The starting design is an antibody Fv modelled against a bacterial GIY-YIG domain-containing protein. Its heavy chain covers a largely hydrophobic patch and a neighbouring strand, while its light chain lies along a loop near the target's C-terminal end. All structures and binding effects described here are computed, and none is measured.

Target: MEWQPCVYILASRRHGTLYVGVTSNLIGRLIQHREGLIPGFTSRYGVHRLVWYDVADTMEAAIHREKQLKRWNRDWKLRLIEEHNPGWDDLALGLGLPPVKESDT

Starting design: VH: QVQLVQSGAEVKKPGSSVKVSCKASGGSISNNAIHWVRQAPGQGLEWMGIIIARLRFTYYNQRFKGRVTITADESTSTAYMELSSLRSEDTAVYYCARIEPNEEQKYRLAVWGQGTLVTVSS VL: DIVMTQTPLSLSVTPGQPASISCRSSQSLPHSKGKTYLHWYLQKPGQSPQLLIYEVSNRFSGVPDRFSGSGSGTDFTLKISRVEAEDVGVYYCMQLSVLTATFGQGTKLEIK

Modelled complex:
């Protein structure tokens, strides 16, 4: 698996709780989030659906973008997501990852 | 609208390698997984692995024990599958496949290449 | 790996009669938004597989309404209400619910 800096947004549901992250291995990081291997906010609040991501040339660029997005108000993040993902679909499916397990509640 | 066009049939000797190409026309390979599937004569379909070119991600069926390598060239919209240490049981038609291109992710393999026959004979 | 088991492996049907193909998974298939990623393919002689039914029960574009799918959990069924000559081929179920995709063994449908 090769190095690819990425910035991403996870959501608990459409218009739900958002998490902004950065990684050099998006697929591995998504698996870790879904398996609850990353303690903290996303595991506590079930924030696992990949609703937006972008690649960057360097880790420095990805971190800069991550910090920028963390400073944006919620409405700006919603607009960014909905520009190309109006249905709030889990973009990981198109990347070949299996679906996030759903609660039957 | 996207089509997957594969390279032509090959005849190989045991112990050699083969590299099959899969070119996407009418679209890019960068944003969607390309899956590889093979079918031995008179037998069923066997999943080999995937590539996501934009994320530099590959994942392989462990049955092949490191003999398969999947790569991509985004500039030519072409994916490649290389199978090494060929055996007679690797004689098969090799397919590439992908999901439909659209803004909504549709998680089903709807677009298939025409298949590439690889014959391994001594 | 999730093993997909089809029955029967071969089916010979008089034209106009119904056909039914079963697909059983070795474990319940993970799902998302109420969608189970269990698909059915038809491979006609000499052709690439073609998508027939997606997400258990939805017909793909251009597929006649005599084809239907159903099921949940581990048990899934493809039905053809009236078999026609063009339906000859091998039918496969397939799951995309986990990273390693798997196919059933295939069911060869022939016309008597």
């Amino acid at each position: 698996m090769e190095w690819q800096p990425c910035v991403y947004i996870l959501a608990s549901r459409r218009h739900g709780t958002l998490y902004v992250g950065v990684t050099s291995n998006l697929i591995g990081r998504l698996i870790q989030h879904r398996e609850g291997l990353i303690p903290g906010f996303t595991s506590r609040y079930g924030v696992h659906r990949l609703v937006w991501y972008d690649v960057a040339d360097t880790m420095e660029a990805a971190i800069h973008r991550e910090k920028q997005l963390k400073r944006w108000n919620r409405d700006w993040k919603l607009r960014l997501i909905e520009e190309h993902n109006p249905g709030w679909d889990d973009l990981a499916l198109g990347l070949g990852l299996p679906p996030v397990k759903e609660s039957d509640t | 609208q996207v089509q997957l066009v594969q390279s032509g049939a090959e005849v190989k000797k045991p112990g050699s390698s083969v590299k099959v190409s899969c070119k996407a026309s009418g679209g890019s390979i960068s944003n969607n997984a390309i899956h590889w599937v093979r079918q031995a004569p008179g037998q069923g379909l066997e999943w080999m692995g995937i590539i996501i070119a934009r994320l530099r991600f590959t994942y392989y069926n462990q049955r092949f024990k490191g003999r398969v390598t999947i790569t991509a060239d985004e500039s030519t919209s072409t994916a490649y599958m290389e199978l090494s240490s060929l055996r007679s049981e690797d004689t098969a038609v090799y397919y590439c496949a992908r999901i439909e291109p659209n803004e909504e992710q549709k998680y089903r393999l709807a677009v298939w290449g025409q298949g590439t026959l690889v014959t391994v004979s001594s | 790996d999730i093993v997909m088991t089809q029955t029967p492996l071969s089916l010979s049907v008089t034209p106009g009669q119904p056909a039914s193909i079963s697909c059983r998974s070795s474990q319940s298939l993970p799902h998302s938004k109420g969608k189970t990623y269990l698909h059915w393919y038809l491979q006609k002689p000499g052709q690439s597989p073609q998508l027939l039914i997606y997400e258990v029960s939805n017909r793909f574009s251009g597929v006649p309404d005599r084809f239907s799918g159903s099921g949940s959990g581990t048990d899934f069924t493809l039905k053809i209400s009236r078999v026609e000559a063009e339906d000859v081929g091998v039918y496969y179920c397939m799951q995309l619910s986990v990273l390693t995709a798997t196919f059933g063994q295939g069911t060869k449908l022939e016309i008597k």

Binder residues carry H: for the heavy chain or L: for the light chain, and target residues have no prefix. Numbering is sequential along each chain and follows no antibody scheme.

In CDR-H2, H:Ile52, H:Leu55 and H:Phe57 gather over the patch formed by Leu26, Ile27 and Leu95, and H:Arg54 makes a salt bridge with Asp54. From CDR-H3, H:Tyr107 lies along the stretch from Leu93 to Pro99 and hydrogen-bonds to the Gly96 backbone. CDR-L1 meets Pro99 and the residues beyond it. Like charges approach each other where H:Glu104 faces Asp89 and L:Lys33 faces Arg49. Each mutant is built on, and compared with, the best design so far, called the template.

The first mutant has valine in place of H:Ile52 and proline in place of H:Glu104. Predicted affinity rises. The shorter valine gives up Ile27 but stays against Leu95. Proline only grazes Asp89 and Leu93, yet it removes a negative charge from beside the aspartate. Relief of that repulsion is a plausible cause, although neither change is tested alone. This mutant becomes the template.

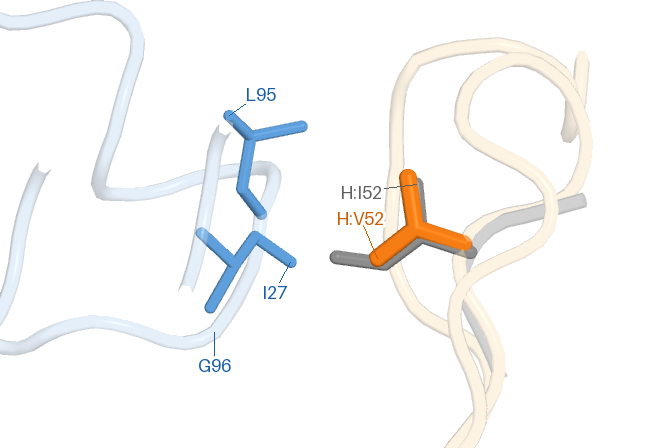
Valine in place of H:Ile52 beside Ile27, Leu95 and Gly96, with the old side chain gray, the new one orange and target residues blue. Throughout, dashed lines are the polar contacts of just the one model drawn; the text goes by what most predictions agree on, which may be fewer bonds.

With serine in place of H:Arg54, predicted affinity falls. Arginine reaches the target's strand, pairing with Asp54 and resting on Val55, whereas serine merely brushes Gln4, Tyr53 and Val55. It seems too small to offer either the charge pair or useful packing, and the template keeps arginine.

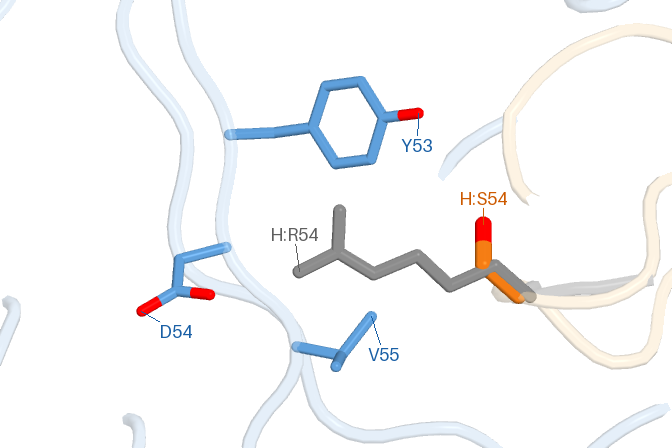
Serine in place of H:Arg54, with Tyr53, Asp54 and Val55.

Aspartate in place of H:Leu55 makes predicted affinity fall sharply. Leucine nestles among Leu26, Ile27, Tyr53 and Leu95. The mutant cannot be placed reliably on the target, so its contacts are unknown, but burying a carboxylate among those side chains would probably be costly.

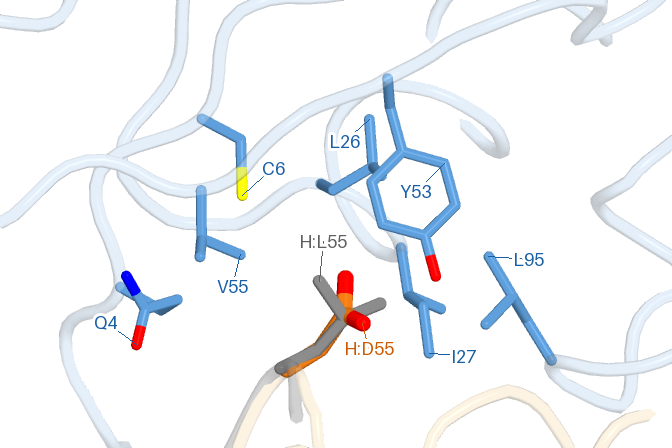
Aspartate in place of H:Leu55, laid onto the template's pose near Leu26, Ile27, Tyr53 and Leu95.

The next mutant combines lysine in place of H:Arg56 with lysine in place of H:Tyr107, and predicted affinity holds about level. At H:56, packing against Glu2 and a hydrogen bond to Gln4 dwindle to glancing contact. At H:107, lysine loses much of the ring's packing along the loop, but still meets Leu93 and bonds to the backbone of Gly96 and Leu97. Those bonds may make up for the lost surface. Neither change is carried forward.

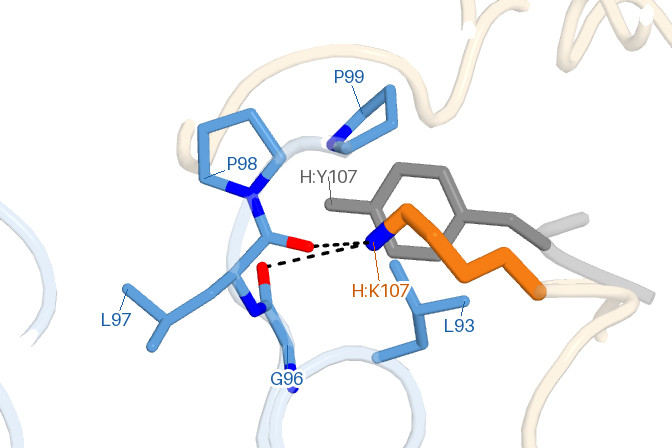
Lysine in place of H:Tyr107, with Leu93 and the loop from Gly96 to Pro99.

Threonine in place of H:Ala33, together with threonine in place of L:Ser32, brings a large fall in predicted affinity. The alanine, in CDR-H1, forms a backbone-to-backbone hydrogen bond with Gly94. Threonine only skims that glycine, and nearby H:Asn31 loses its bond to Tyr53. In CDR-L1, position 32 makes faint contact both before and after. Crowding at H:33 is the likelier explanation, but the pair leaves the cause unsettled.

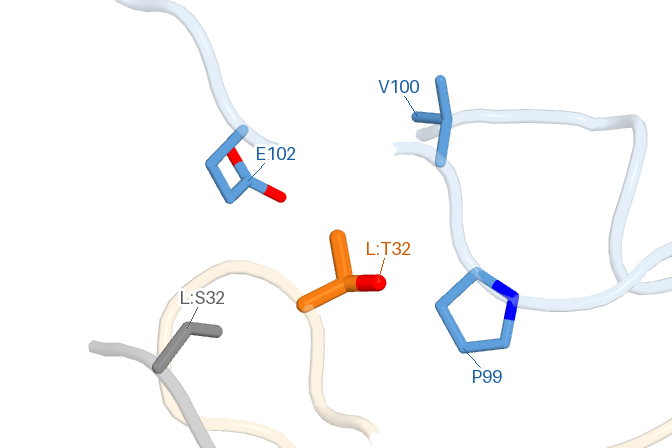
Threonine in place of L:Ser32 near Pro99, Val100 and Glu102, with the template laid onto the mutant's pose.

With tryptophan in place of H:Ala33 as the only change, predicted affinity falls steeply. No dependable pose emerges. Alanine's backbone bond to Gly94 requires the main chains to come close, which probably leaves no room for an indole ring.

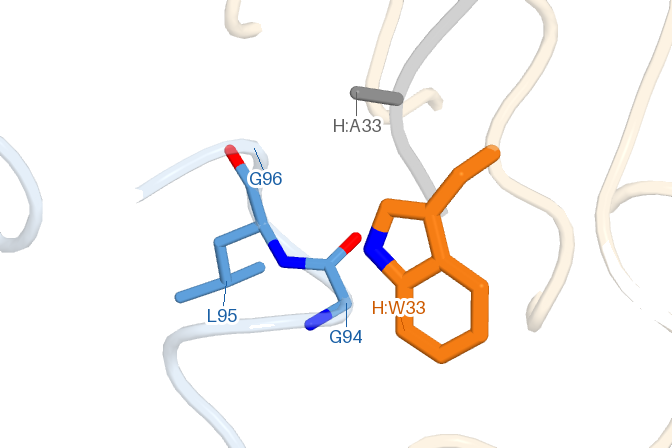
Tryptophan in place of H:Ala33, with Gly94, Leu95 and Gly96.

Glutamate goes in place of H:Tyr107, and predicted affinity falls a long way. Tyrosine covers Leu93 and the loop from Gly96 to Pro99, while the mutant's placement is too uncertain to read. Unlike tyrosine or lysine, a charged glutamate side chain cannot donate a hydrogen bond to a backbone carbonyl, which may explain the difference.

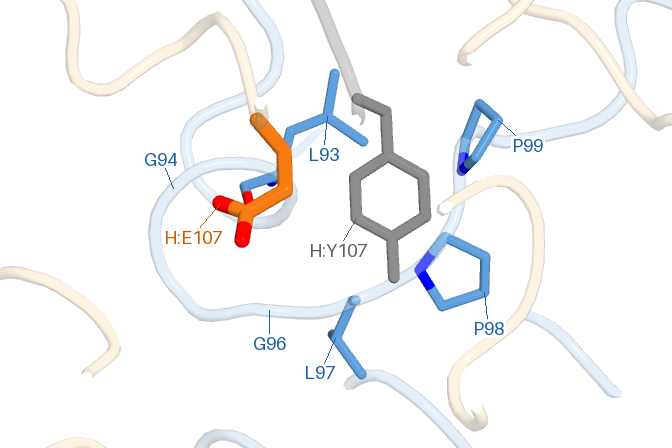
Glutamate in place of H:Tyr107, with Leu93, Gly94 and Gly96 through Pro99.

For asparagine in place of H:Leu55, predicted affinity falls. Asparagine leans on Tyr53 and bonds to its backbone, but abandons Leu26, Ile27 and Leu95. The pose shifts: H:Arg54 leaves Asp54 and Val55 for His84, H:Asn31 loses its bond to Tyr53, and H:Phe57 meets Leu95. Taken with the aspartate result, this suggests that the patch needs a nonpolar partner and that even an uncharged polar group serves poorly.

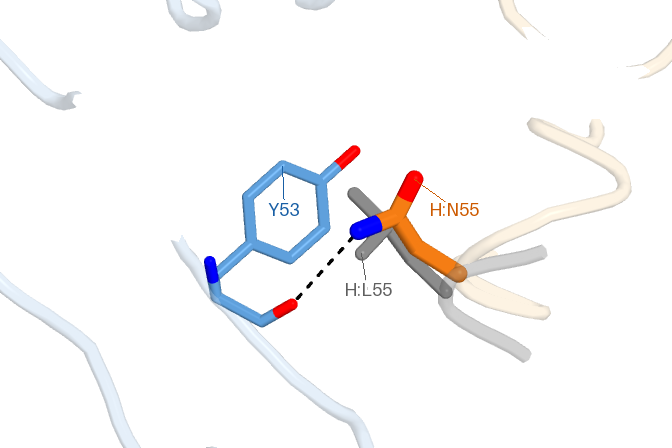
Asparagine in place of H:Leu55 beside Tyr53, with the template laid onto the mutant's pose.

In CDR-L1, asparagine in place of L:Lys33 makes predicted affinity rise. The lysine has no consistent partner in the template, whereas asparagine settles against Val100 and Lys101. Across the interface, H:Ile99 gains contact with Leu93 and H:Pro104 with Asp89. A short, neutral side chain may sit more easily beside the target's lysine than a long, positive one. This mutant is the new template.

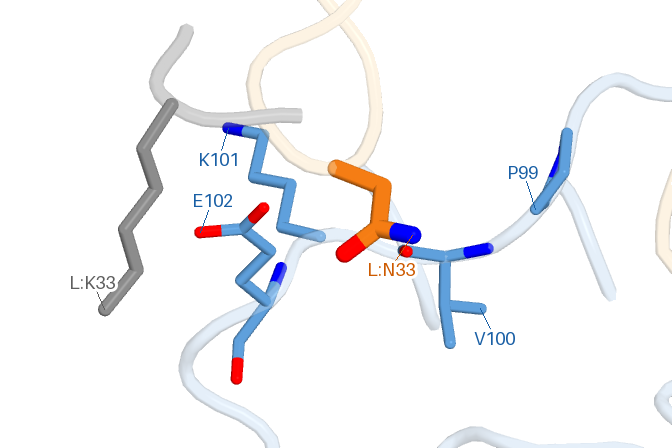
Asparagine in place of L:Lys33 along Pro99 to Glu102, with the earlier binder laid onto the mutant's pose.

Tyrosine in place of H:Ala33 causes predicted affinity to fall heavily. As with tryptophan, there is no trustworthy pose to inspect. The ring presumably obstructs the close approach that lets alanine's backbone bond to Gly94.

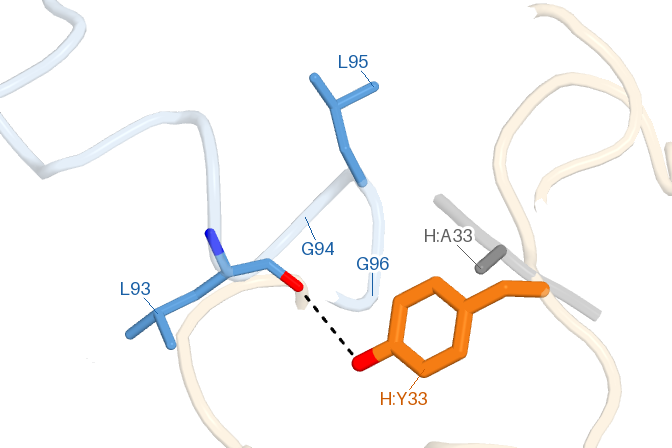
Tyrosine in place of H:Ala33, with Leu93 through Gly96.

With valine in place of H:Ile50 in CDR-H2, predicted affinity falls sharply. Isoleucine makes only marginal contact with Gly96, and valine makes none that persists. These contacts do not explain so large an effect from removing a single carbon.

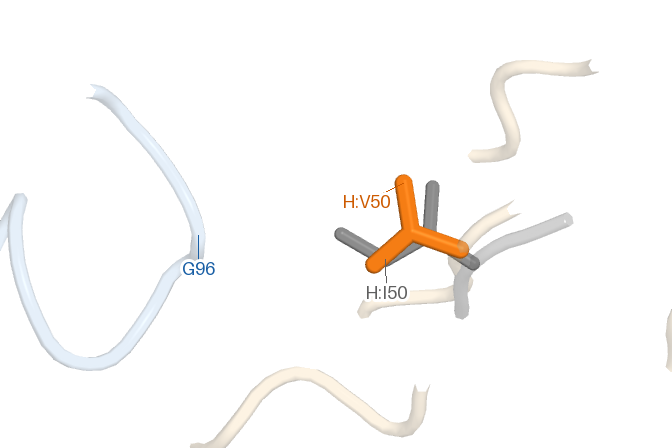
Valine in place of H:Ile50, near Gly96.

The next mutant carries proline in place of L:Val98 in CDR-L3. Predicted affinity rises. Where valine has no lasting contact, the new ring rests against the target's own Pro98. L:His31 also gains contact with that target proline, H:Arg54 meets Tyr53, and L:Asn33 takes over from L:Ser32 in bonding to the Pro99 backbone. Proline may both add nonpolar surface and steady its own loop. The change joins the template.

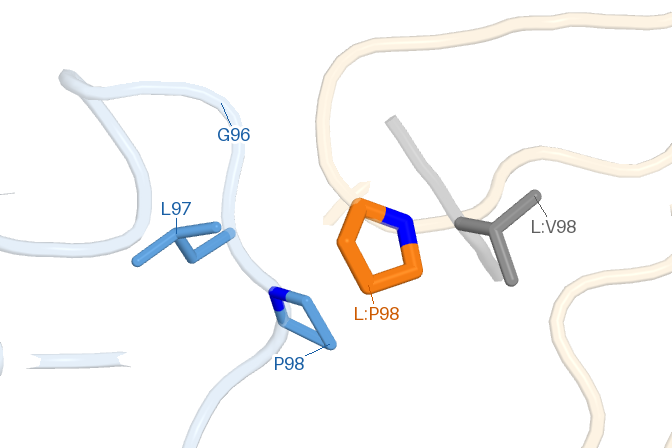
Proline in place of L:Val98, with the target's Gly96, Leu97 and Pro98.

When lysine stands in place of H:Val52, predicted affinity falls by a wide margin. Lysine keeps valine's contact with Leu95 and even bonds to its backbone, while L:Pro98 picks up Leu97. However, H:Phe57 comes away from Ile27, H:Pro104 from Asp89 and H:Tyr107 from Leu93. A long, charged side chain at the hydrophobic patch appears to cost more than its hydrogen bond returns.

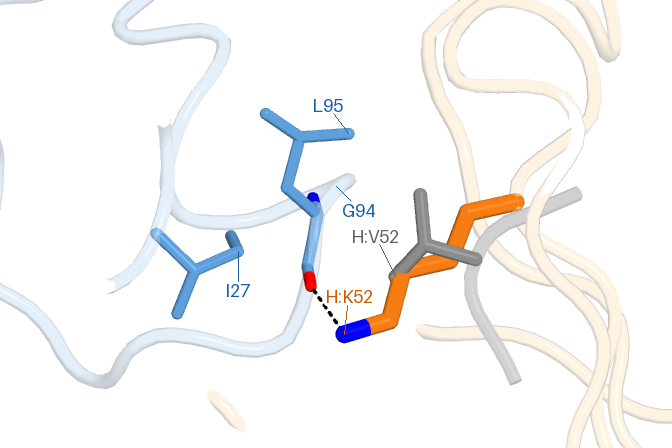
Lysine in place of H:Val52, with Ile27, Gly94 and Leu95.

Tyrosine in place of L:Leu99, in CDR-L3, produces a fall in predicted affinity. Leucine touches Ile27, Gly96 and Leu97, and its main chain bonds to that of Gly96. Tyrosine keeps Ile27 and Leu97 and reaches Ile31, but loses Gly96, bond included. L:Tyr37 also parts from Pro99. The bigger ring may hold the backbones apart.

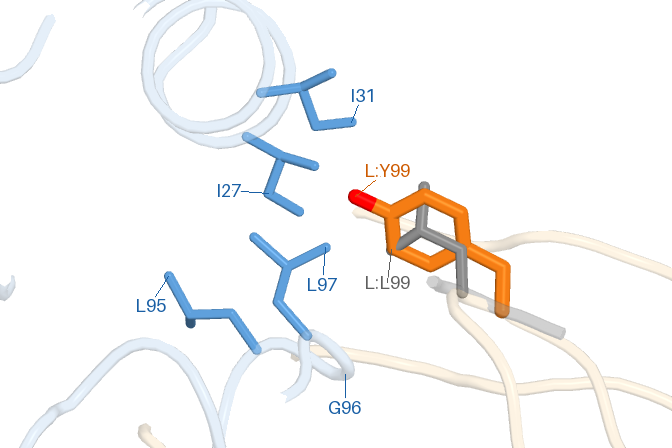
Tyrosine in place of L:Leu99, with Ile27, Ile31 and Leu95 through Leu97.

With isoleucine in place of H:Ala33, predicted affinity falls steeply. Isoleucine presses against Gly94, Leu95 and Gly96, and some packing appears elsewhere, but the backbone bond to Gly94 is gone. So are the bond from H:Asn31 to Tyr53, the H:Arg54 salt bridge and the contact of H:Ile99 with Leu93. Added bulk here seems to wedge the surrounding interactions open.

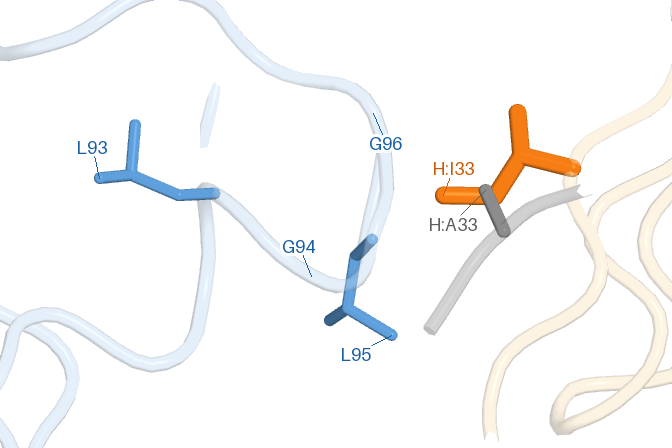
Isoleucine in place of H:Ala33, with Leu93 through Gly96.

Arginine in place of H:Asn31, in CDR-H1, leaves predicted affinity essentially unchanged. Asparagine hydrogen-bonds to Tyr53, whereas arginine lies against that residue, bonds to its backbone and forms a salt bridge with Asp54. Meanwhile H:Arg54 loses Tyr53, L:Asn33 loses Lys101 and L:Tyr37 loses Pro99. The gains and losses may cancel, and the template retains asparagine.

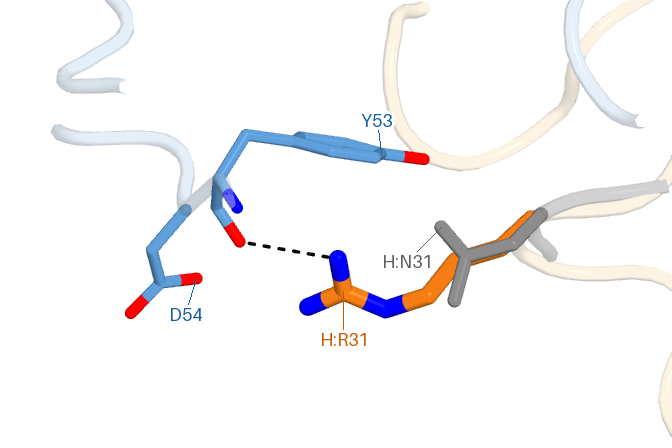
Arginine in place of H:Asn31, with Tyr53 and Asp54.

Another mutant pairs tyrosine in place of H:Val52 with leucine in place of H:Tyr107. Predicted affinity falls greatly. The new tyrosine touches Ile27 as well as Leu95, but leucine keeps only Pro98 from the old ring's broad footprint and makes no bond to Gly96. The bonds from H:Asn31 to Tyr53 and H:Ala33 to Gly94 disappear, as does the H:Arg54 salt bridge. Bulk at H:52, the missing donor at H:107, or both could be responsible.

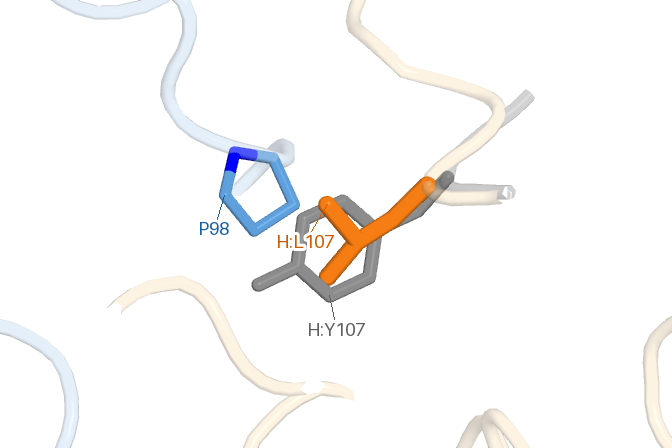
Leucine in place of H:Tyr107 beside the target's Pro98, with the template laid onto the mutant's pose.

With valine in place of H:Arg54 and threonine in place of L:Tyr37, predicted affinity stays about the same. Valine gives up the salt bridge but remains against Tyr53, and its backbone bonds to Gln4. Threonine, in CDR-L1, loses tyrosine's hold on Pro98 and Pro99. Elsewhere H:Val52 gains Ile27, H:Glu103 nears the like-charged Asp89, and H:Asn31, H:Pro104 and L:His31 lose contacts. The level outcome is hard to explain from these contacts, though valine may supply packing that serine at H:54 cannot. The template is kept.

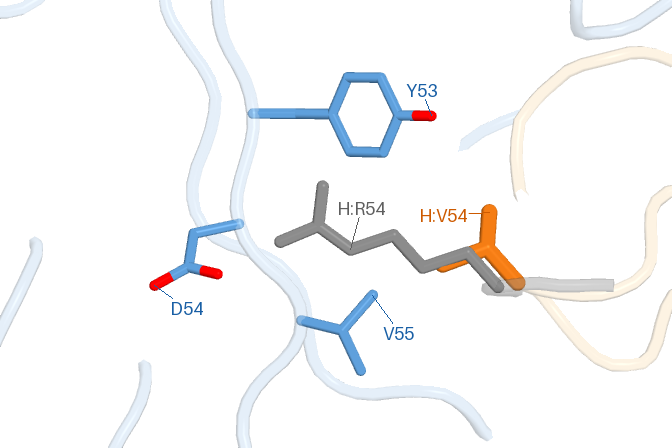
Valine in place of H:Arg54, with Tyr53, Asp54 and Val55.

The best design of the series therefore has valine in place of H:Ile52, proline in place of H:Glu104, asparagine in place of L:Lys33 and proline in place of L:Val98. Its predicted affinity is far above that of the starting design, and its interface is modelled with confidence.

Final design: VH: QVQLVQSGAEVKKPGSSVKVSCKASGGSISNNAIHWVRQAPGQGLEWMGIIVARLRFTYYNQRFKGRVTITADESTSTAYMELSSLRSEDTAVYYCARIEPNEPQKYRLAVWGQGTLVTVSS VL: DIVMTQTPLSLSVTPGQPASISCRSSQSLPHSNGKTYLHWYLQKPGQSPQLLIYEVSNRFSGVPDRFSGSGSGTDFTLKISRVEAEDVGVYYCMQLSPLTATFGQGTKLEIK

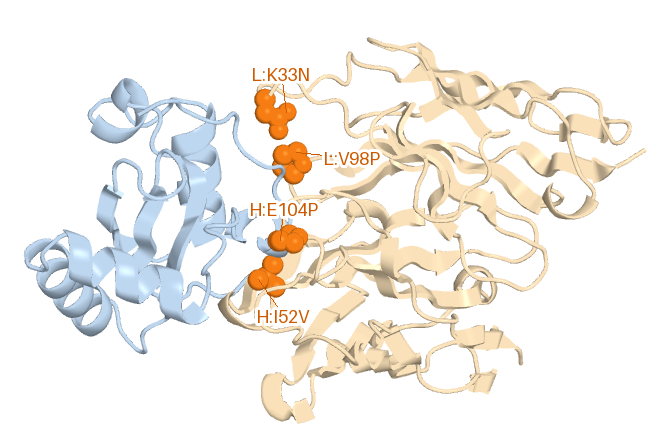
The whole final complex, with the target pale blue, the binder pale orange and the side chains that differ from the start as orange spheres.

Against this target, the predictions favor a binder that covers Leu26, Ile27 and Leu95 with nonpolar side chains: leucine at H:55 and a compact residue such as valine at H:52, with H:Phe57 alongside. They also favor close backbone pairing with Gly94 and Gly96, through alanine at H:33 and leucine at L:99. At H:107, a long side chain that can donate a hydrogen bond to the loop seems to fit, with tyrosine retained and lysine tolerated in a paired change. Isoleucine is preferred over valine at H:50, for reasons the contacts do not reveal.

Around this core, the predictions favor proline at L:98 against the target's Pro98, asparagine at L:33 and possibly an uncharged residue at H:104 beside Asp89. H:31 and H:54 allow some variety, although serine at H:54 fares worse. The changes to avoid are anything larger than alanine at H:33, polar groups at H:55, lysine and perhaps aromatic bulk at H:52, negative charge at H:107 and tyrosine at L:99. Extra contact does not raise predicted affinity in this series when it comes at the expense of the backbone bonds to the target's glycines.